Design review of a nanobody against a Streptomyces DUF4982 domain-containing protein

Target sequence, possibly a single domain of the protein: MGPRHHFHLDARGHSVTVNVEGRRRGAVELLIDGKETGRADLRGRRPLLLCGELPTDPPVTVTVDVTLEPGAPRCVAVIDGAATPMPARPF

Starting nanobody (VHH), 117 residues: QVQLQESGGGLVQPGGSLRLSCAASGSSLSNNFVGWYRQAPGKQRELVAAINVYDDTVYADSVKGRFTISRDNAKNTVYLQMNSLKPEDTAVYYCTAYDPTTFKLYWGQGTQVTVSS

Modelled complex:
Amino acid sequence: MGPRHHFHLDARGHSVTVNVEGRRRGAVELLIDGKETGRADLRGRRPLLLCGELPTDPPVTVTVDVTLEPGAPRCVAVIDGAATPMPARPF
Amino acid sequence: QVQLQESGGGLVQPGGSLRLSCAASGSSLSNNFVGWYRQAPGKQRELVAAINVYDDTVYADSVKGRFTISRDNAKNTVYLQMNSLKPEDTAVYYCTAYDPTTFKLYWGQGTQVTVSS
């Protein structure tokens, strides 16, 4: 059981969540409305770039830019060219 | 102040290739997330490809395997290599950039890509 980080925001009436599990050998999950739509393994210290779709009409792509170092993990959602920091949430 | 300049657009036949460039002045792109968006007439603007400061990339499903985003920090430029072009790729292509520490976002003016016989 490694450290876990949760990031969340609401966008366009939908929930966007990013979970970071573990350290360098863990995973990053992207969830839209609670359903996993993207996942990547962490290998080393590299941040991750994931994308998913908000189920709007028409659908809108959300891109999440996850940075684990230096310092505390950070996550930014980019939607239609607008960047918004995603607040971290405690468990 | 940061300015983004797209270039490389034009008219091309189906199956052809173009390389778009996004060059920055006033700041270095090496610390920026860079995205390519496109907008066809009557449609919403959509993400095409993006690259973060560590060169992780994402692509829209409609362009995977055909388009490649890359970065040349020495030239302060991000490229979009577009291969196997189709008429549905016809759009104005926009470059965007943001510094992930400040979240300030910049847009270019766009470059037209037309894929037609």

The site spanned target strands carrying L48 to C51, T61, T63, D65, V76, V78 and A83, together with nearby loops. The binder's CDR2 lay along target P47 to C51, F33 of CDR1 sat over the strands, and CDR3 covered V76, V78, A83 and P85. In the framework, binder Y37 and W107 met target G81, and binder R45 formed a salt bridge with target D80.

Residues are numbered sequentially along each chain, without an antibody numbering scheme, and every change was to the binder. All structures, gains, losses and ties here were computed, not measured.

1. V58K replaced a CDR2 valine that packed against target L49, L50 and C51. By the model, this variant was much less likely to bind than the start, and it was dropped. It could not be placed reliably on the target. A charged side chain may have suited this nonpolar patch poorly in the starting design.

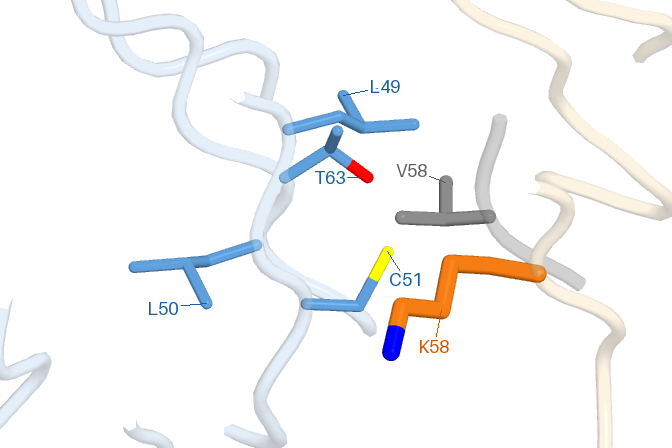
V58K near target L49, L50, C51 and T63, with the old side chain gray, the new one orange and target residues blue. In every panel, a dashed line is a polar contact in that particular model; only those that persist from model to model count as bonds in the text.

2. D56A, V58A, Y98G and F103M were made together. Binder D56 had grazed target R46 to L49, and V58 had covered L49 to C51. Binder Y98 had hydrogen-bonded to target D65 and rested on V76, V78 and A83, while F103 lay on V76 and P85. The model judged binding less likely and gave no dependable pose. Trimming several side chains may have removed too much packing.

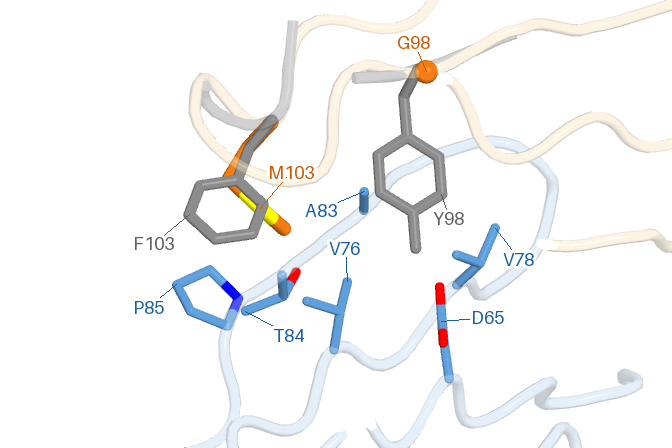
F103M and Y98G with target D65, V76, V78, A83 and P85.

3. D55S altered a CDR2 residue with no consistent target contact. The modelled likelihood of binding was about the same, so the start remained the best design so far. Serine also stayed clear of the target, and binder V58 lost contact with target L50 at no evident cost.

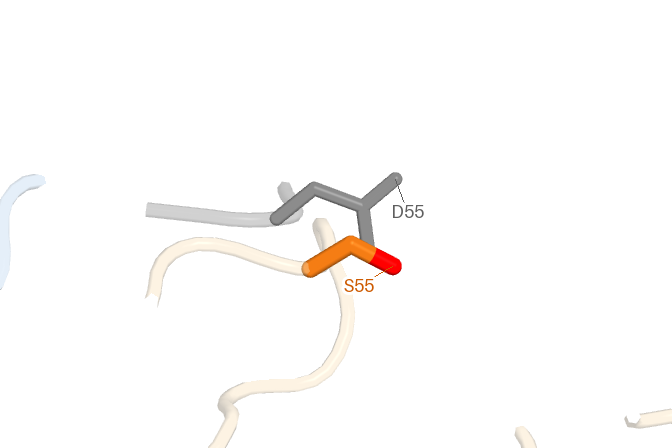
D55S, with no target residue close enough to draw.

4. D56E lengthened the acid beside target R46 to L49, and Y98K replaced the tyrosine on target D65, V76, V78 and A83. The pair was much less likely to bind, by the model, and its position was uncertain. Lysine might have paired with D65, but perhaps covered the valines poorly.

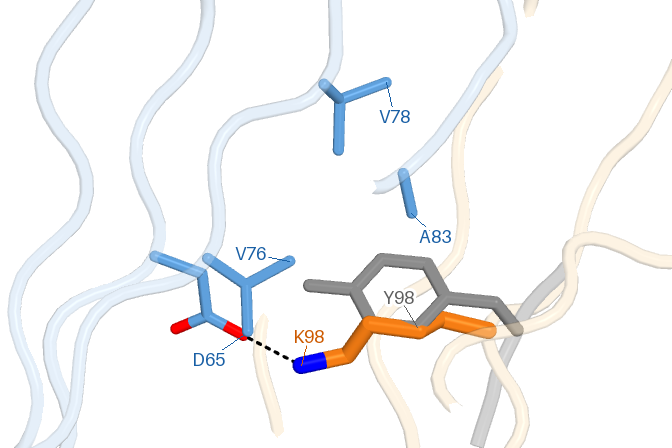
Y98K with target D65, V76, V78 and A83.

5. Y54F and Y98F removed the hydroxyls from two binder tyrosines, one resting on target P47 and the other bonded to target D65. Binding became far less likely in the model, with no clear pose. Phenylalanine cannot make that hydrogen bond, although the two changes were not separated here.

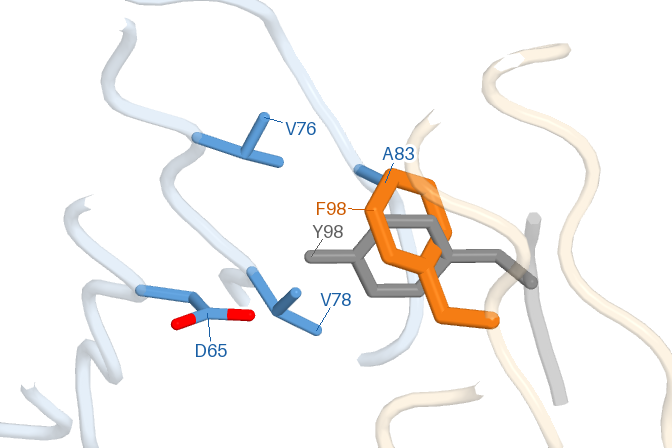
Y98F with target D65, V76, V78 and A83.

6. N52S, Y54L, V58L and Y98N changed both binder residues that hydrogen-bonded to target D65 (N52 and Y98), plus those on target P47 and L49 to C51. The model rated the variant much less likely to bind and could not settle its placement. Disturbing both partners of D65 was one possible cause.

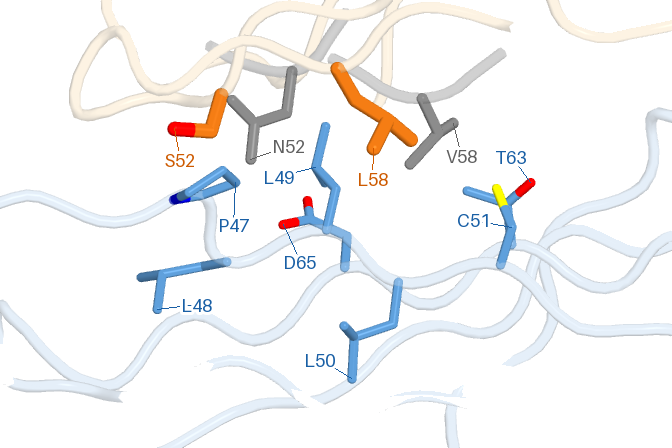
V58L and N52S with target P47 to C51, T63 and D65.

7. F33Y added a hydroxyl to the ring over target L49, T63, D65 and V78. With it came Y54M, D56V and V58Y, along target R46 to C51. This combination was far less likely to bind, by the model. No trustworthy pose emerged to show whether the extra bulk was responsible.

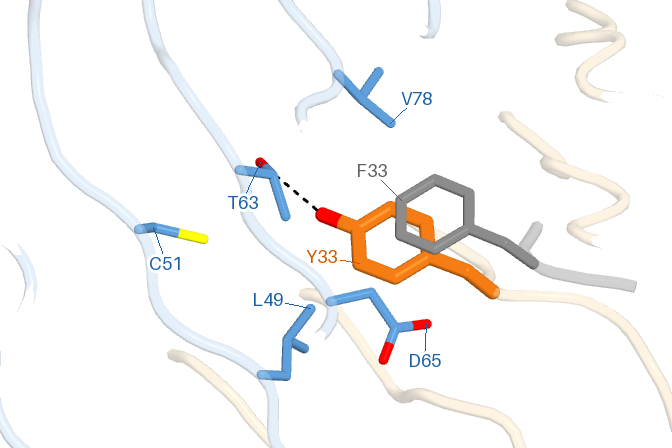
F33Y with target L49, C51, T63, D65 and V78.

8. F33Y, over the same strands, was combined with Y54E at target P47, V58T at L49 to C51, and F103L at V76 and P85. The predicted chance of binding fell steeply, and the pose was unresolved. Three of the changes added polarity at packing positions, which may have been costly.

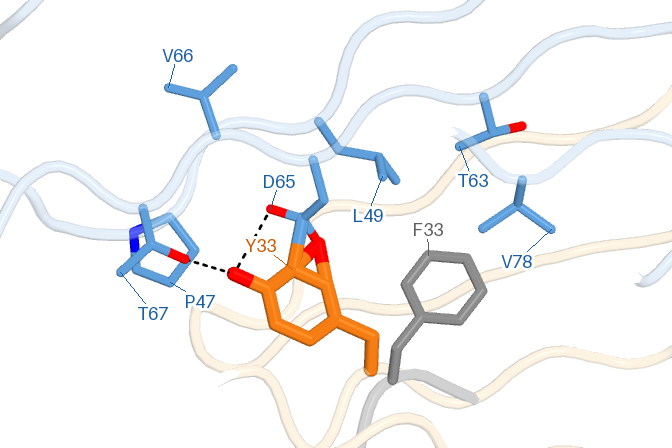
F33Y with target P47, L49, T63, D65 and V78.

9. A50I and I51F enlarged binder residues that brushed target L49, and Y59R replaced one that brushed C51. Y98R put arginine at target D65, V76, V78 and A83. The model found binding much less likely and offered no reliable arrangement. Crowding in CDR2 or the added charges could have contributed. The start was still the best design so far.

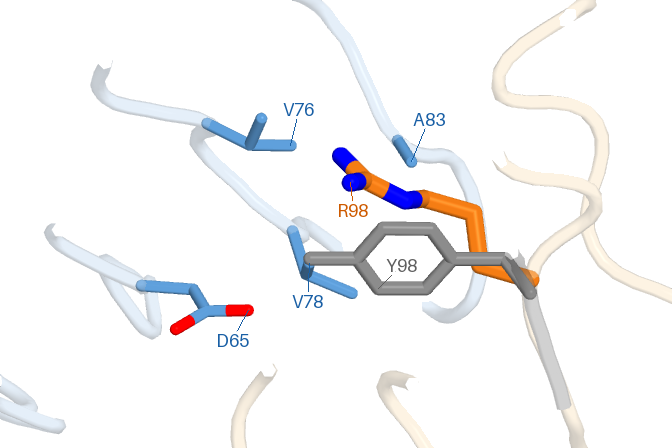
Y98R with target D65, V76, V78 and A83, the variant laid onto the earlier design's pose.

10. F33L and F103A shrank the rings over target L49, T63, D65 and V78 and over V76 and P85, respectively. V53S changed a residue with no regular contact, and D56E extended the acid near target R46 to L49. By the model, this variant was more likely to bind, and it became the best design so far. Binder E56 packed on target L48 and hydrogen-bonded to the L49 backbone, L33 kept only L49, S53 grazed P47, and A103 came away. Binder Y54 gained target R46 and L105 gained A82, while Y98 lost V78 and its D65 bond. Glutamate's longer reach may have helped, but no change was isolated.

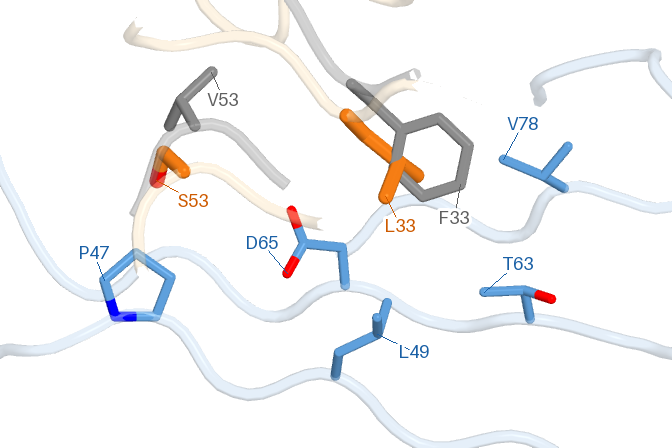
F33L and V53S with target P47, L49, T63, D65 and V78.

11. V58K was tried in this new background, where the valine touched target L49 and C51. It came with L105T, replacing a leucine on target A82 and A83. The model made the pair much more likely to bind, and both changes were carried forward. Binder K58 spanned target L49, L50 and C51, presumably using its hydrocarbon stem, while T105 only skimmed G81 and A83. Binder N52 gained packing on target D65, and an unfavorable approach between binder D61 and target E53 disappeared. The contrast with variant 1 suggested that lysine's effect depended on L105T or the preceding changes.

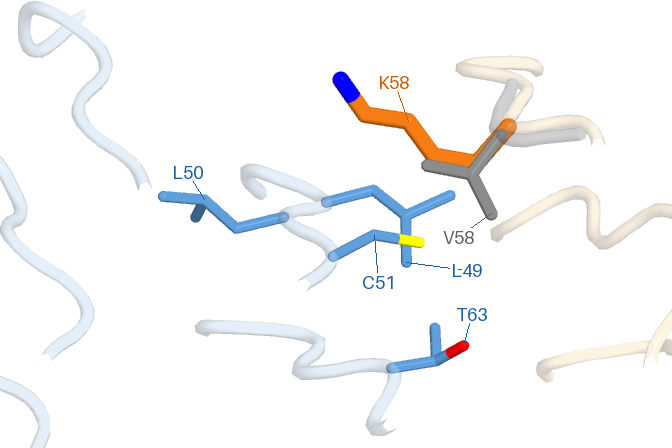
V58K with target L49, L50, C51 and T63.

12. Y54G, E56I, K58E and Y98V were combined. Binder Y54 had hydrogen-bonded to target R46 and packed on R46 and P47. Binder E56 had formed a salt bridge with target R43 and engaged L48 and L49, K58 had covered L49 to C51, and Y98 had touched V76 and A83. The variant was about as likely to bind, by the model, and was not kept. All four positions made less contact, but binder N52 gained a hydrogen bond to the target L48 backbone, L33 regained L49, and A103 reached A83. Gains and losses may have cancelled.

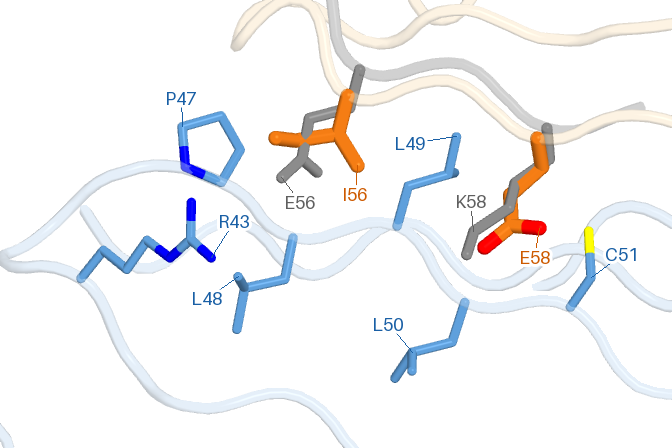
K58E and E56I with target R43 and P47 to C51.

13. K58A shortened the side chain lying across target L49 to C51. Binding was less likely in the model, so lysine stayed. Alanine reached only L49, and binder E56 lost its packing on target L48 and its backbone bond to L49. In this background, a longer side chain apparently helped seat CDR2 along the strand.

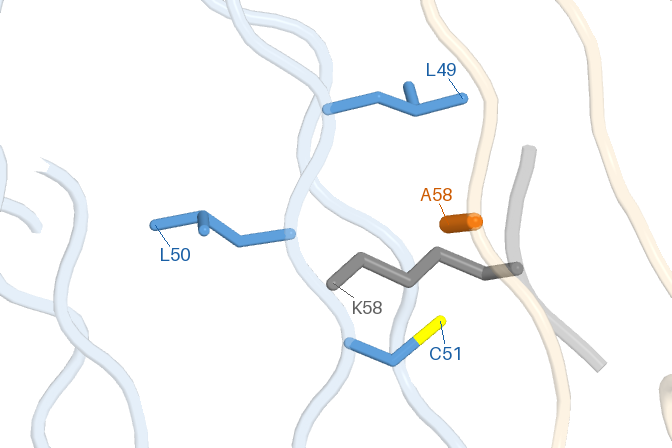
K58A with target L49, L50 and C51.

14. P100L replaced a CDR3 proline that had no lasting target contact. The model considered this variant less likely to bind, and it was set aside. Leucine only brushed target D65, T67, R74 and V76, while binder N52 lost its packing on D65. Proline restricts the backbone and may have held the loop in a useful shape.

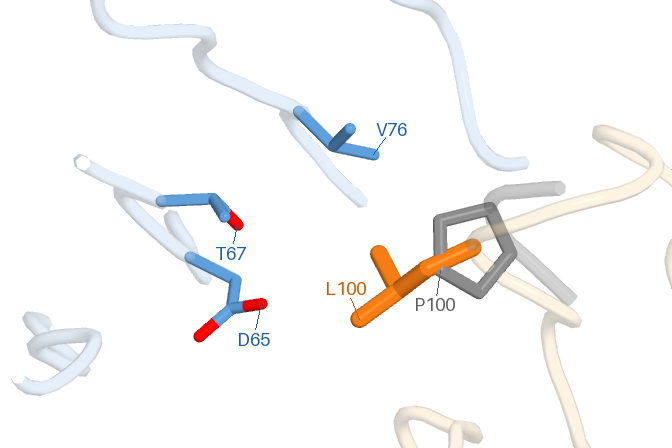
P100L with target D65, T67 and V76.

15. E56F exchanged the glutamate that met target R43, L48 and L49 for an aromatic ring. The modelled chance of binding dropped sharply, and the change was discarded. Phenylalanine lay on target R46 and P47 instead. That packing probably could not replace the salt bridge and the hold on the strand.

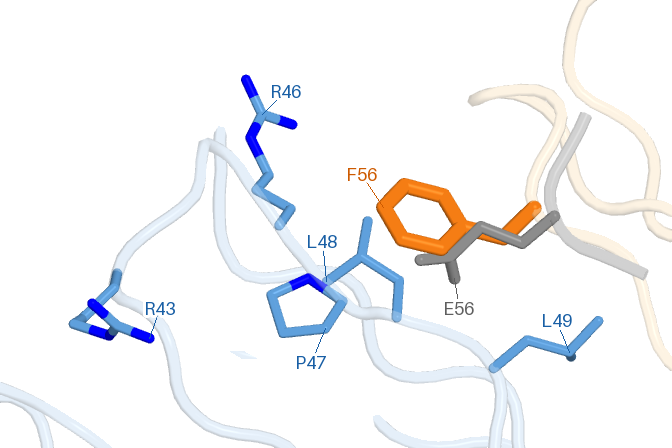
E56F with target R43 and R46 to L49.

16. Y98F, now alone, removed the hydroxyl from the ring on target V76 and A83. It was much less likely to bind, by the model, and tyrosine was retained. Phenylalanine touched the same residues, though binder N52 lost its packing on target D65. The contacts did not explain so large a loss, especially as variant 12 had tolerated valine here alongside other changes.

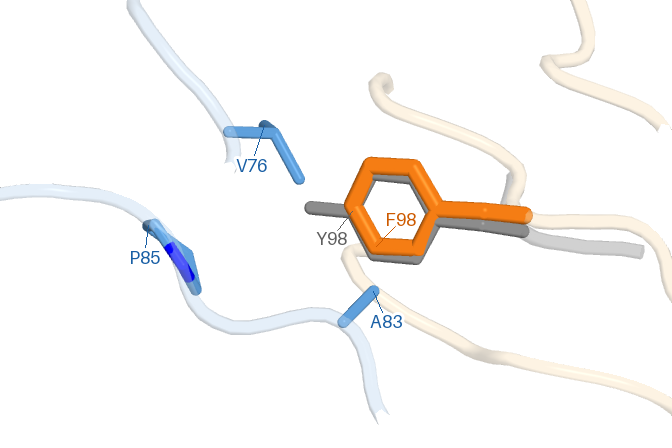
Y98F with target V76, A83 and P85.

17. E56R reversed the charge of the residue paired with target R43 and bonded to the L49 backbone. The model rated binding far less likely, so glutamate remained. Arginine made only glancing contact with target R46, P47 and L49. Repulsion from target R43 and R46 plausibly added to the cost of the lost bonds.

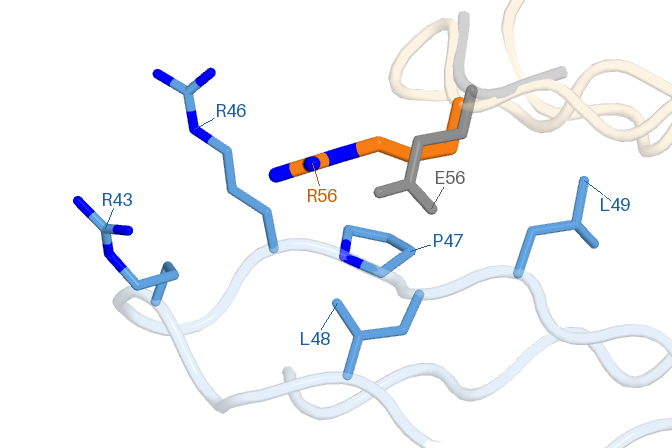
E56R with target R43 and R46 to L49.

18. Y54G, by itself, removed the side chain that hydrogen-bonded to target R46 and packed on R46 and P47. This variant was more likely to bind, by the model, and was kept. Binder G54 bonded to target R46 through its own backbone, and N52 gained packing on P47. Glycine may have let the loop sit closer. Its benefit here suggested that the other changes in variant 12 had together offset it.

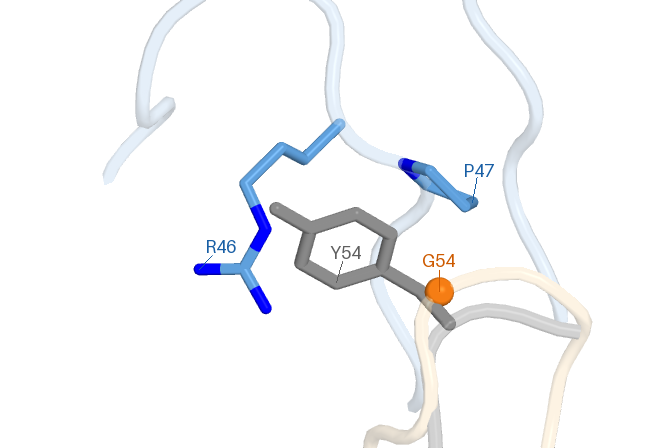
Y54G with target R46 and P47.

Variant 18 was the best overall, carrying F33L, V53S, Y54G, D56E, V58K, F103A and L105T. Its interface was predicted with confidence, and by the model it was much more likely to bind than the start.

Final sequence: QVQLQESGGGLVQPGGSLRLSCAASGSSLSNNLVGWYRQAPGKQRELVAAINSGDETKYADSVKGRFTISRDNAKNTVYLQMNSLKPEDTAVYYCTAYDPTTAKTYWGQGTQVTVSS

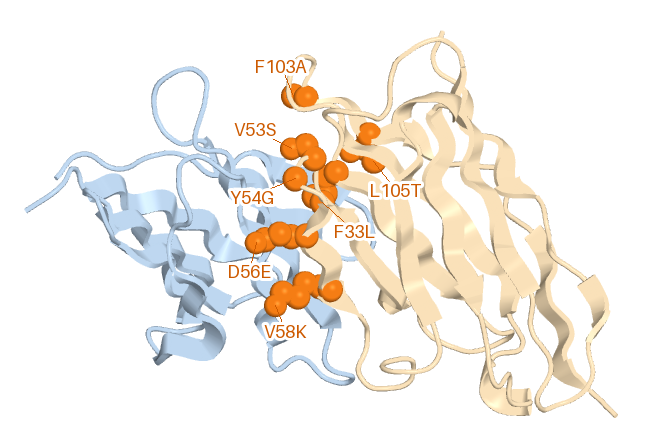
The whole final complex, with the target pale blue, the binder pale orange and side chains that differ from the start as orange spheres.

The predictions favored a binder whose CDR2 followed target R46 to C51 closely. That meant glycine at binder 54, glutamate at 56 to engage target L48 and the L49 backbone near R43, and a long side chain at 58, best represented by lysine, across L49 to C51. Binder N52 supplied a hydrogen bond to target D65, with L33 packing on the same residue, and Y98 covered target V76 and A83. Framework residues Y37, Q44, R45, L47 and W107 held target G81, D80, P58 and T61, but were never varied.

In the improved background, the predictions argued against phenylalanine or arginine at binder 56, alanine at 58, phenylalanine at 98 and leucine in place of P100. The smaller residues at 33, 53, 103 and 105 were favored only in combination, and lysine at 58 should not be expected to help without its accompanying changes.